The binder, a nanobody, covers a surface made of one helix, the loop that follows it and a neighboring pair of strands. The target is a bacterial GST N-terminal domain-containing protein, of which this sequence may be a single domain. None of these binders has been made or tested; all structures and binding effects are predictions.

Target sequence: MSMLTLYVKTGCPYCAKVLAAVEELGLTIEEKNIADDAVAEELISLGGKRQVPYLVDSERSVAMYESDDIVDYLREHYGTNPMETEGETKPAHNGEEL

Starting nanobody: EVQLVESGGGVVQPGRSLRLSCAASGFSISDYNMHWVRQAPGKGLEWIGNITKEGMILYNPSLKSLVTISRDDSTNTLYLQMNSLRAEDTAIYYCARIAADYYGRLSAYWGKGTLVTVSS

The two are predicted to dock like this:
Amino acid sequence: MSMLTLYVKTGCPYCAKVLAAVEELGLTIEEKNIADDAVAEELISLGGKRQVPYLVDSERSVAMYESDDIVDYLREHYGTNPMETEGETKPAHNGEEL
Amino acid sequence: EVQLVESGGGVVQPGRSLRLSCAASGFSISDYNMHWVRQAPGKGLEWIGNITKEGMILYNPSLKSLVTISRDDSTNTLYLQMNSLRAEDTAIYYCARIAADYYGRLSAYWGKGTLVTVSS
């Protein structure tokens, strides 16, 4: 089970920035798309805004908006792995990859 | 009617701890995501964290090591424990109930806030 969840919208370039970082780090993330009204309502209730991307890390009990902050967070806490030197095919894609 | 009343603020010395309470009425706090937010003098709102209706607790990463959120469903009260307080923690602290309304728009109820002043 993934402990990372990313709220996204199809076609959002800021969401794509985060998803690219997820892929580079070899992480598994659950994507929830706010095109579904129930997902949008969930997002508003968790973060207080209808805004994407929004990250929830349930293992570390944190959540945040802002794609640059999310990328920085993921790299800080998950980014000590030398994945680039050992191969890049490990992680499965998590939904709306372009 | 939905009401939220924060309490427990006051003047404290740096390095001390403080526990804030948010008494809710007109609804059950176990049915909603409940939030703590603060506003330092002259600054914007800063989200501290929440407790979801499912009982998951989420924090602003920059504050996680300093705060603990809890709730007591039997007294319908939300709590914020703050430790190792610093002058920059001086702020008005608010609790909030945040959800989507019937039309999917932001629906928020806020308390009046409780002032915490951290002063040497």

Numbering runs sequentially along each chain, without an antibody scheme. At the target's helix end, binder N33 and H35 hydrogen-bond to the backbone of S45, and binder N50 to that of L46. Binder W47, L58, Y59, P61 and K64 lie along the target's strands, while the binder's CDR3 loop reaches target E41, I44, G48 and R50. Every replacement is in the binder, and each variant is compared with the current lead, initially this starting design.

Q: What does N33->S/I57->L do?

A: It is predicted to be severely damaging, and no reliable pose emerges. Binder N33 in CDR1 both hydrogen-bonds to and rests on target S45, whereas binder I57 in CDR2 only grazes target S61. Serine may be too short to keep that bond, but the two replacements are not separated.

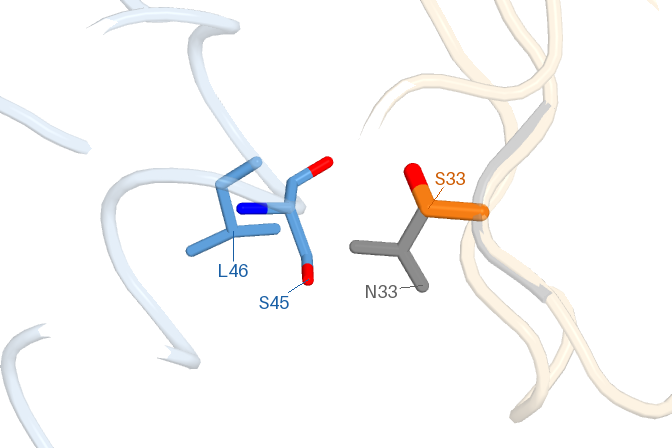
N33->S overlaid on the lead's pose near target S45 and L46, with the old side chain gray, the new one orange and target residues blue. Only one of the repeated predictions is pictured each time, with dashes for its possible hydrogen bonds; the text follows the consensus of the predictions, so the two can differ.

Q: How does L58->F fare?

A: The modelled interaction gets much weaker. Binder L58 in CDR2 nestles against target V56, S61 and A63, and with phenylalanine the binder cannot be placed confidently. A rigid ring probably fits this patch less well than branched leucine.

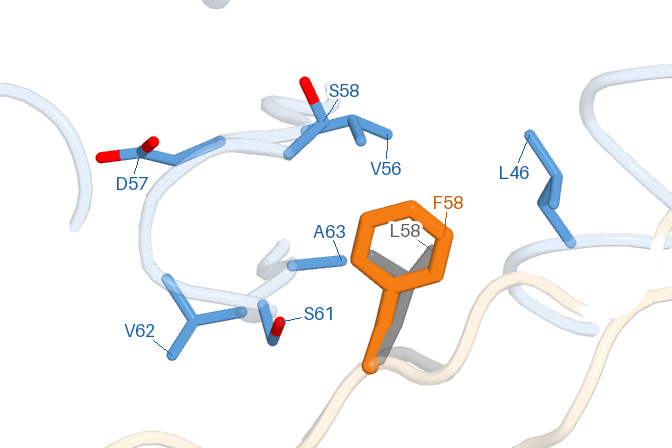
L58->F overlaid on the lead's pose near target V56, S61 and A63.

Q: What about L58->W?

A: This is computed to be strongly unfavorable. Leucine's fit against target V56, S61 and A63 again gives way to an uncertain pose, suggesting little room for aromatic bulk.

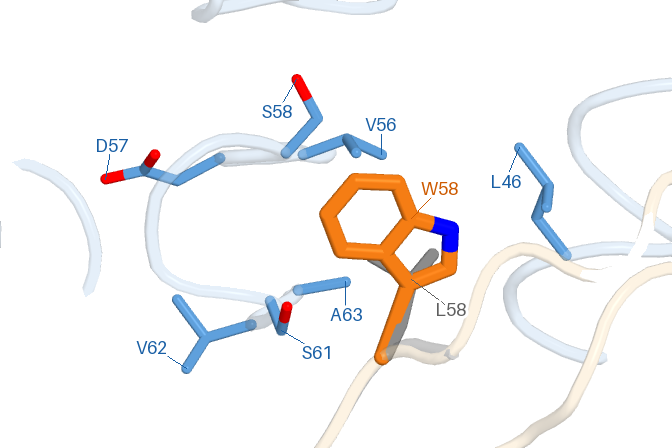
L58->W superimposed on the lead's pose beside target V56, S61 and A63.

Q: What follows from A99->K?

A: It is predicted to diminish binding sharply. Binder A99 in CDR3 only brushes target I44 and S45, and the lysine variant has no dependable pose. Such light contacts do not explain the loss.

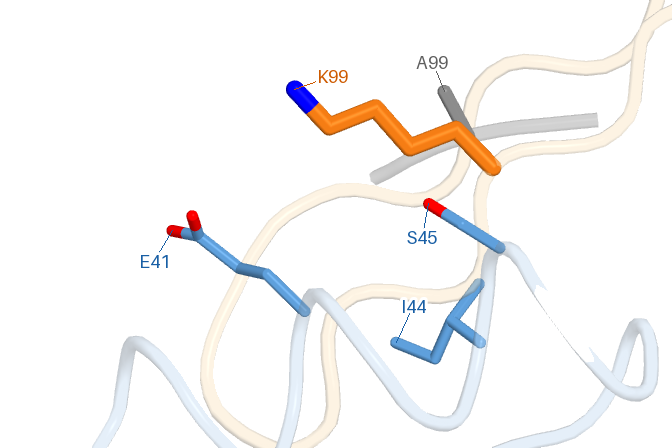
A99->K overlaid on the lead's pose near target E41, I44 and S45.

Q: How does L58->M/Y59->G compare?

A: The pair is predicted to be highly damaging, leaving the pose unresolved. Next to L58, binder Y59 rests on target S61 and forms backbone-to-backbone hydrogen bonds with target S61 and A63. Glycine's flexibility may loosen that pairing, or methionine may fit less snugly than leucine.

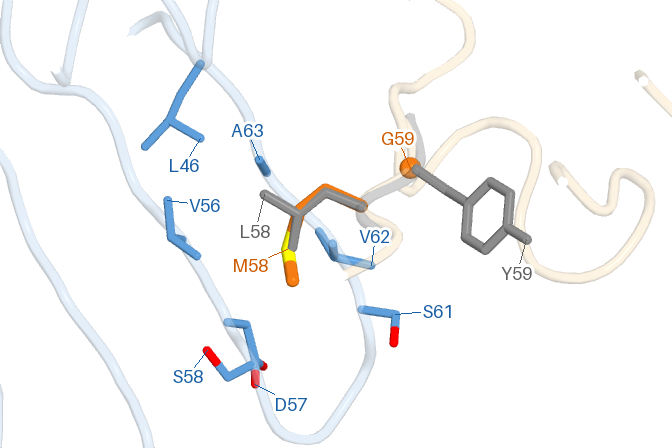
L58->M/Y59->G beside target V56, S61, V62 and A63.

Q: What happens with N33->H/I57->P/A99->G/A100->W?

A: The modelled interaction gets stronger, and this variant becomes the current lead. Binder H33 trades asparagine's hydrogen bond for packing against both target S45 and L46. Binder P57 and G99 remain marginal contacts, W100 lies against target E41 as alanine did, and binder L106 gains contact with target I44. Broader packing on the helix may help, though no single replacement can be credited.

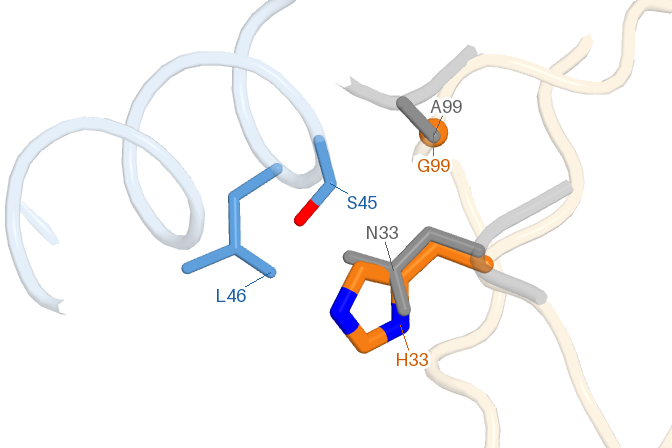
N33->H and A99->G beside target S45 and L46.

Q: What is the effect of H33->N/E54->N/I98->G/W100->A?

A: The set is computed to be very unfavorable and yields no trustworthy pose. In the lead, binder H33 meets target S45 and L46, W100 meets target E41, I98 skims target I44, S45 and G48, and E54 has no steady contact. Since N33 and A100 both occur in the starting design, loosening of CDR3 by G98 is a plausible but unproven cause.

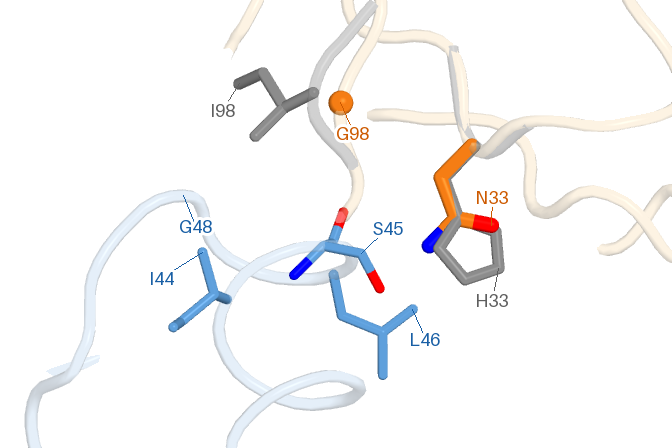
H33->N and I98->G overlaid on the lead's pose near target I44, S45, L46 and G48.

Q: How does W100->A/R105->Y fare?

A: It is predicted to be advantageous, and both CDR3 replacements are carried forward. Binder A100 only grazes target E41, where tryptophan was in close contact, and neither residue at binder position 105 touches the target steadily. The contacts leave this gain unexplained.

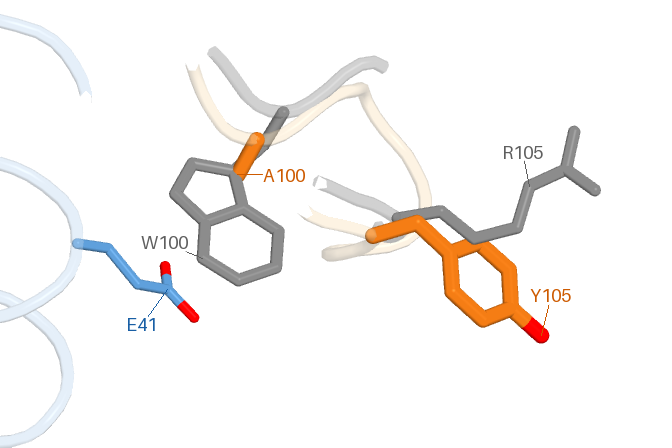
W100->A/R105->Y with target E41.

Q: What comes of H35->Y/P57->L/A100->N/L106->F?

A: The modelled interaction gets far weaker, with no convincing pose. Binder H35 normally hydrogen-bonds to the target's S45 backbone and leans on L46, while binder L106 meets target I44; P57 and A100 touch the target only lightly. Tyrosine may be unable to reproduce histidine's bond, although any of the replacements could contribute.

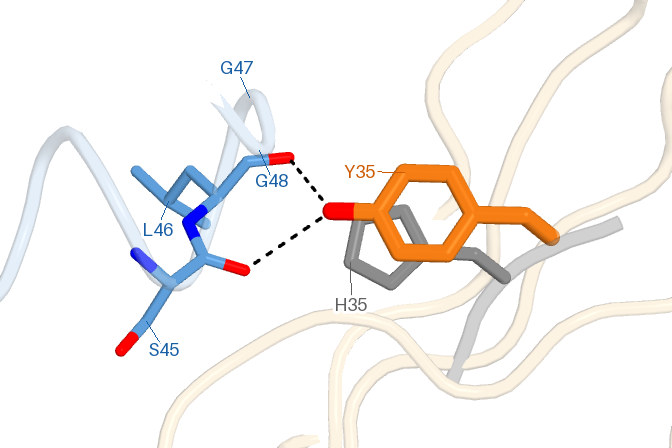
H35->Y beside target S45, L46, G47 and G48.

Q: What does G99->R do?

A: It is predicted to be tolerated, with essentially no change, so the current lead keeps glycine. Binder G99 brushes target S45, and arginine brushes both I44 and S45. Packing against target I44 passes from binder L106 to A100, which may be an even trade.

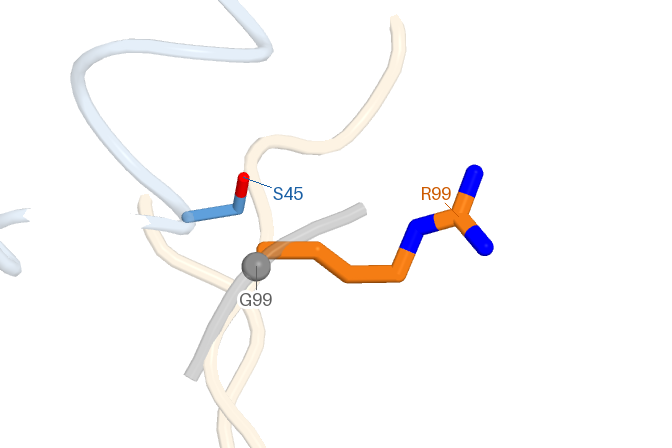
G99->R beside target S45.

Q: How does H33->N/N50->Y compare?

A: This pair is predicted to diminish binding greatly, and its placement is uncertain. It removes the binder's H33 ring from target S45 and L46, along with the N50 amide that bonds to the target's L46 backbone. Tyrosine is probably too long to supply the same bond.

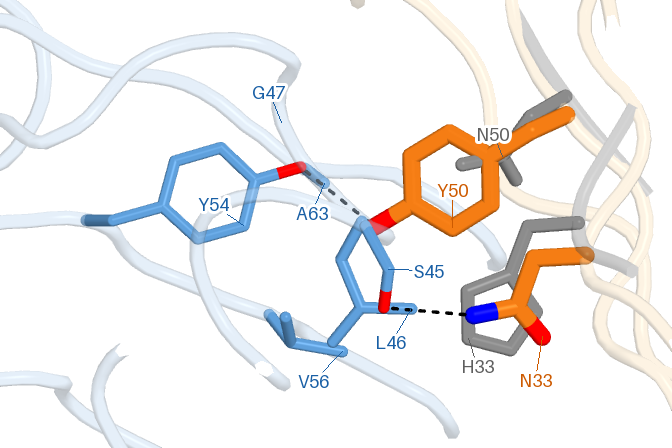
H33->N/N50->Y beside target S45, L46, Y54 and V56.

Q: What about G104->M?

A: It is predicted to boost binding and joins the current lead. Binder G104 in CDR3 hardly reaches target E41, whereas methionine lies across target D37, A40 and E41. Its flexible, nonpolar chain plausibly suits the alanine and the carbon stems of the acidic residues. Binder A100 also gains target I44, while binder L106 shifts from I44 to target G48.

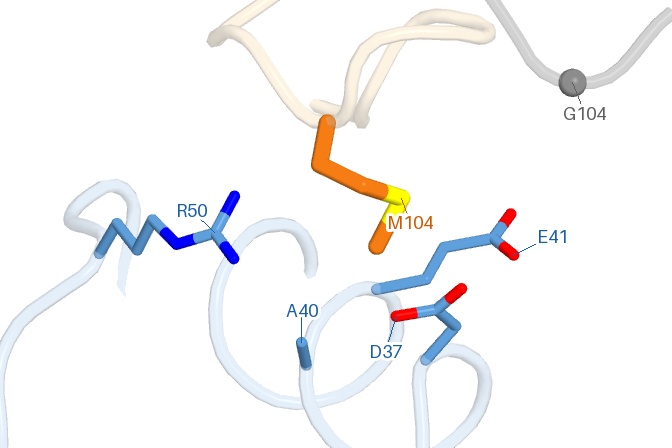
G104->M near target D37, A40 and E41, with the old binder overlaid on the new pose.

Q: What happens with A100->E?

A: The replacement is computed to be strongly unfavorable. Binder A100 sits against target E41 and I44, but glutamate finds no steady contact, and binder M104 loses target D37, A40 and E41. Repulsion from this acidic stretch probably pushes CDR3 away.

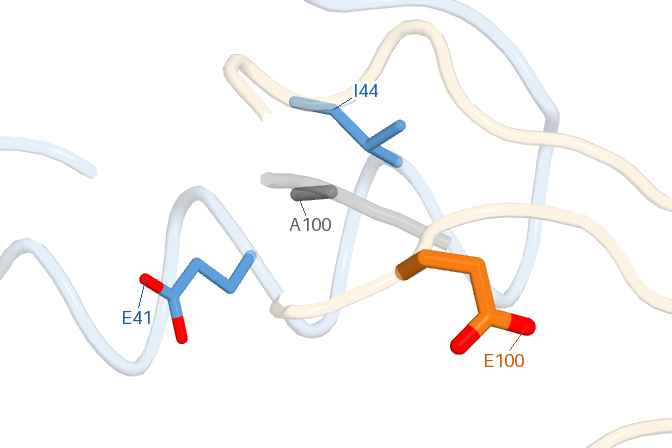
A100->E beside target E41 and I44.

Q: What is the effect of H33->W?

A: The modelled interaction gets much weaker. Tryptophan keeps histidine's contacts with target S45 and L46 and adds target E42, yet binder L58 loses target A63 and binder M104 loses target D37. The larger ring may tilt the binder, gaining locally at the expense of both flanks.

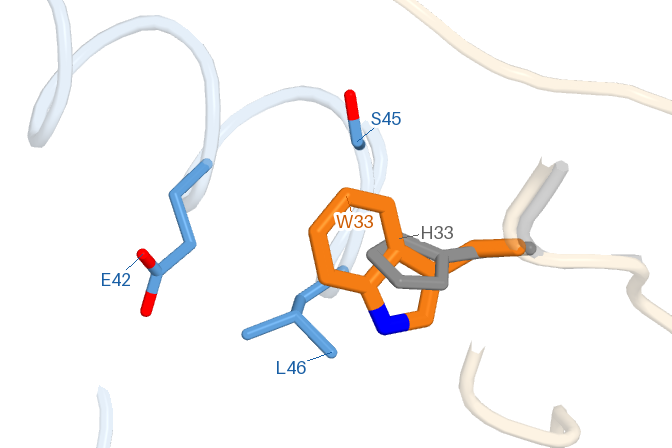
H33->W beside target E42, S45 and L46.

Q: How does H35->V/N50->F fare?

A: It is predicted to be severely damaging, and no reliable pose remains. Binder H35 and N50 hydrogen-bond to the backbone of target S45 and L46, respectively. Neither new side chain can do so, which likely leaves those polar groups without partners.

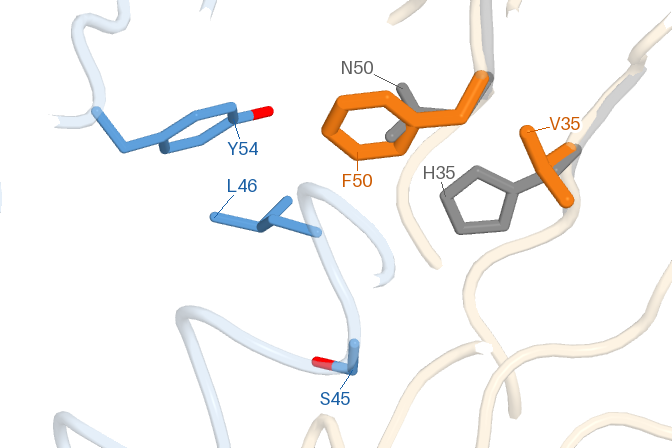
H35->V/N50->F overlaid on the lead's pose near target S45, L46 and Y54.

Q: What does H35->F do by itself?

A: Phenylalanine here is predicted to diminish binding sharply. It still rests on target L46, but the bond to the target's S45 backbone disappears. Binder A100 also loses target E41, and binder M104 loses target D37 and A40. A ring alone seems insufficient, pointing to histidine's hydrogen bond as an anchor.

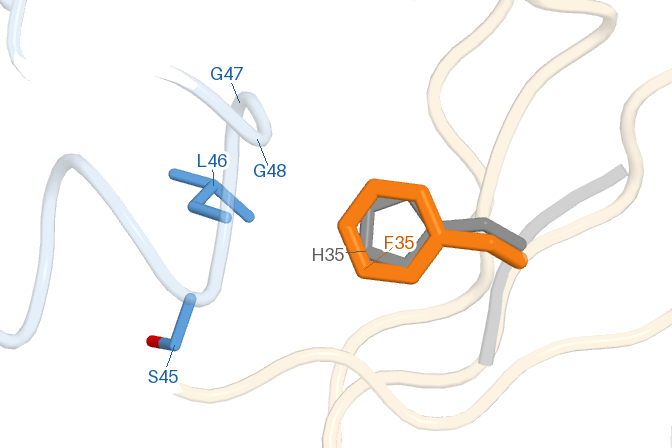
H35->F beside target S45, L46, G47 and G48.

Q: What follows from N50->M/I98->Y?

A: Together they are computed to be highly unfavorable. Binder M50 touches target L46 without asparagine's hydrogen bond, while Y98 extends isoleucine's contact with target G48 to S45 and G47. Binder Y102 gains target R50, but binder A100 loses target I44 and M104 loses target D37 and A40. The added packing apparently cannot offset these losses, though neither replacement is isolated.

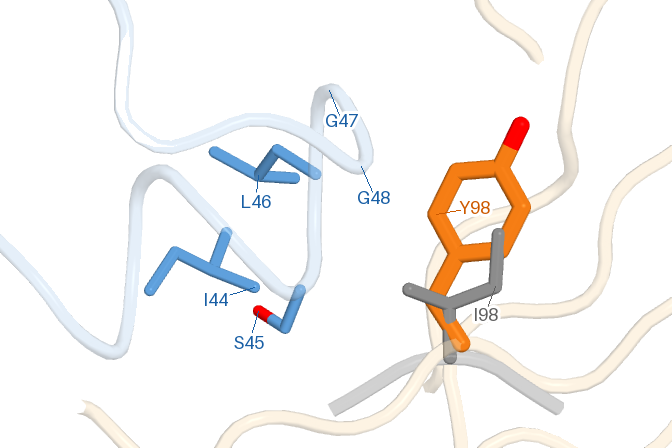
I98->Y beside target I44, S45, G47 and G48.

Q: How does T52->D/M56->F/L58->F/G99->L compare?

A: The modelled interaction gets far weaker, and the pose is unresolved. In the lead, binder T52 grazes target L46, M56 rests on target S58, and G99 skims target I44 and S45. Disturbing the fit of binder L58 against target V56, S61 and A63 may be enough, since L58->F alone is predicted to be damaging in the starting design.

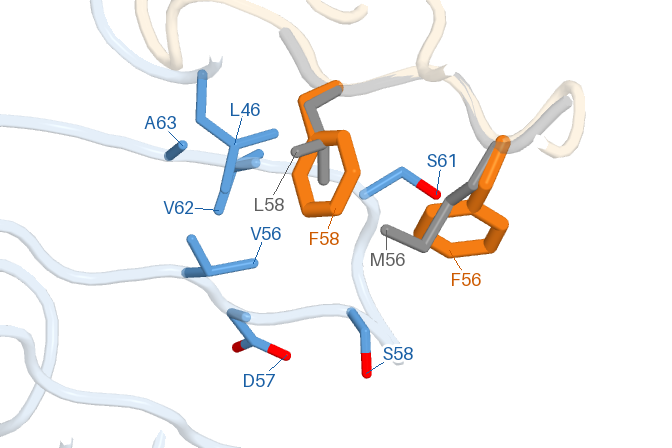
M56->F and L58->F overlaid on the lead's pose near target V56, S58, S61 and A63.

The best design overall carries N33->H/I57->P/A99->G/G104->M/R105->Y, with position 100 back at alanine. Its interface is modelled with confidence, and its binding is computed to be far more favorable than that of the start.

Final nanobody: EVQLVESGGGVVQPGRSLRLSCAASGFSISDYHMHWVRQAPGKGLEWIGNITKEGMPLYNPSLKSLVTISRDDSTNTLYLQMNSLRAEDTAIYYCARIGADYYMYLSAYWGKGTLVTVSS

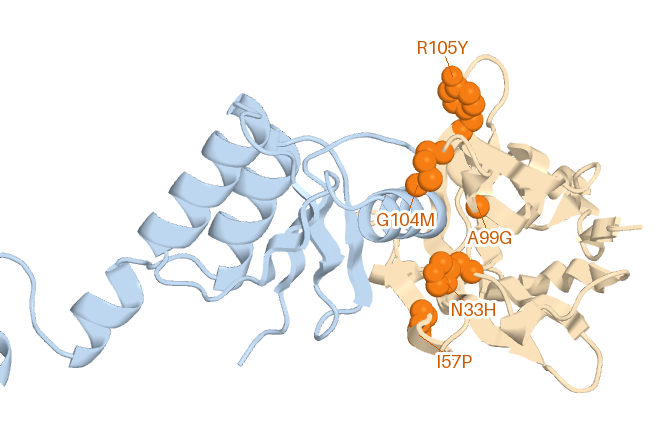
The whole final complex, with the target pale blue, the binder pale orange and side chains that differ from the start as orange spheres.

The predictions favor a binder that grips the target's helix end with compact polar side chains: H35 and N50 hydrogen-bonding to the backbone of target S45 and L46, with H33 packed alongside. On the strands, they favor leucine at binder position 58 against target V56, S61 and A63, with the backbone pairing of Y59 intact. Binder W47, M56, P61 and K64 add contacts there, though none is varied alone.

In CDR3, the favored arrangement is nonpolar: methionine at 104 across target D37, A40 and E41, alanine at 100 against target E41 and I44, and I98 and L106 over target G48. The predictions argue against aromatic residues at binder position 58, tryptophan at 33, glutamate at 100, and giving up the hydrogen bonds at 35 or 50 for hydrophobic contact.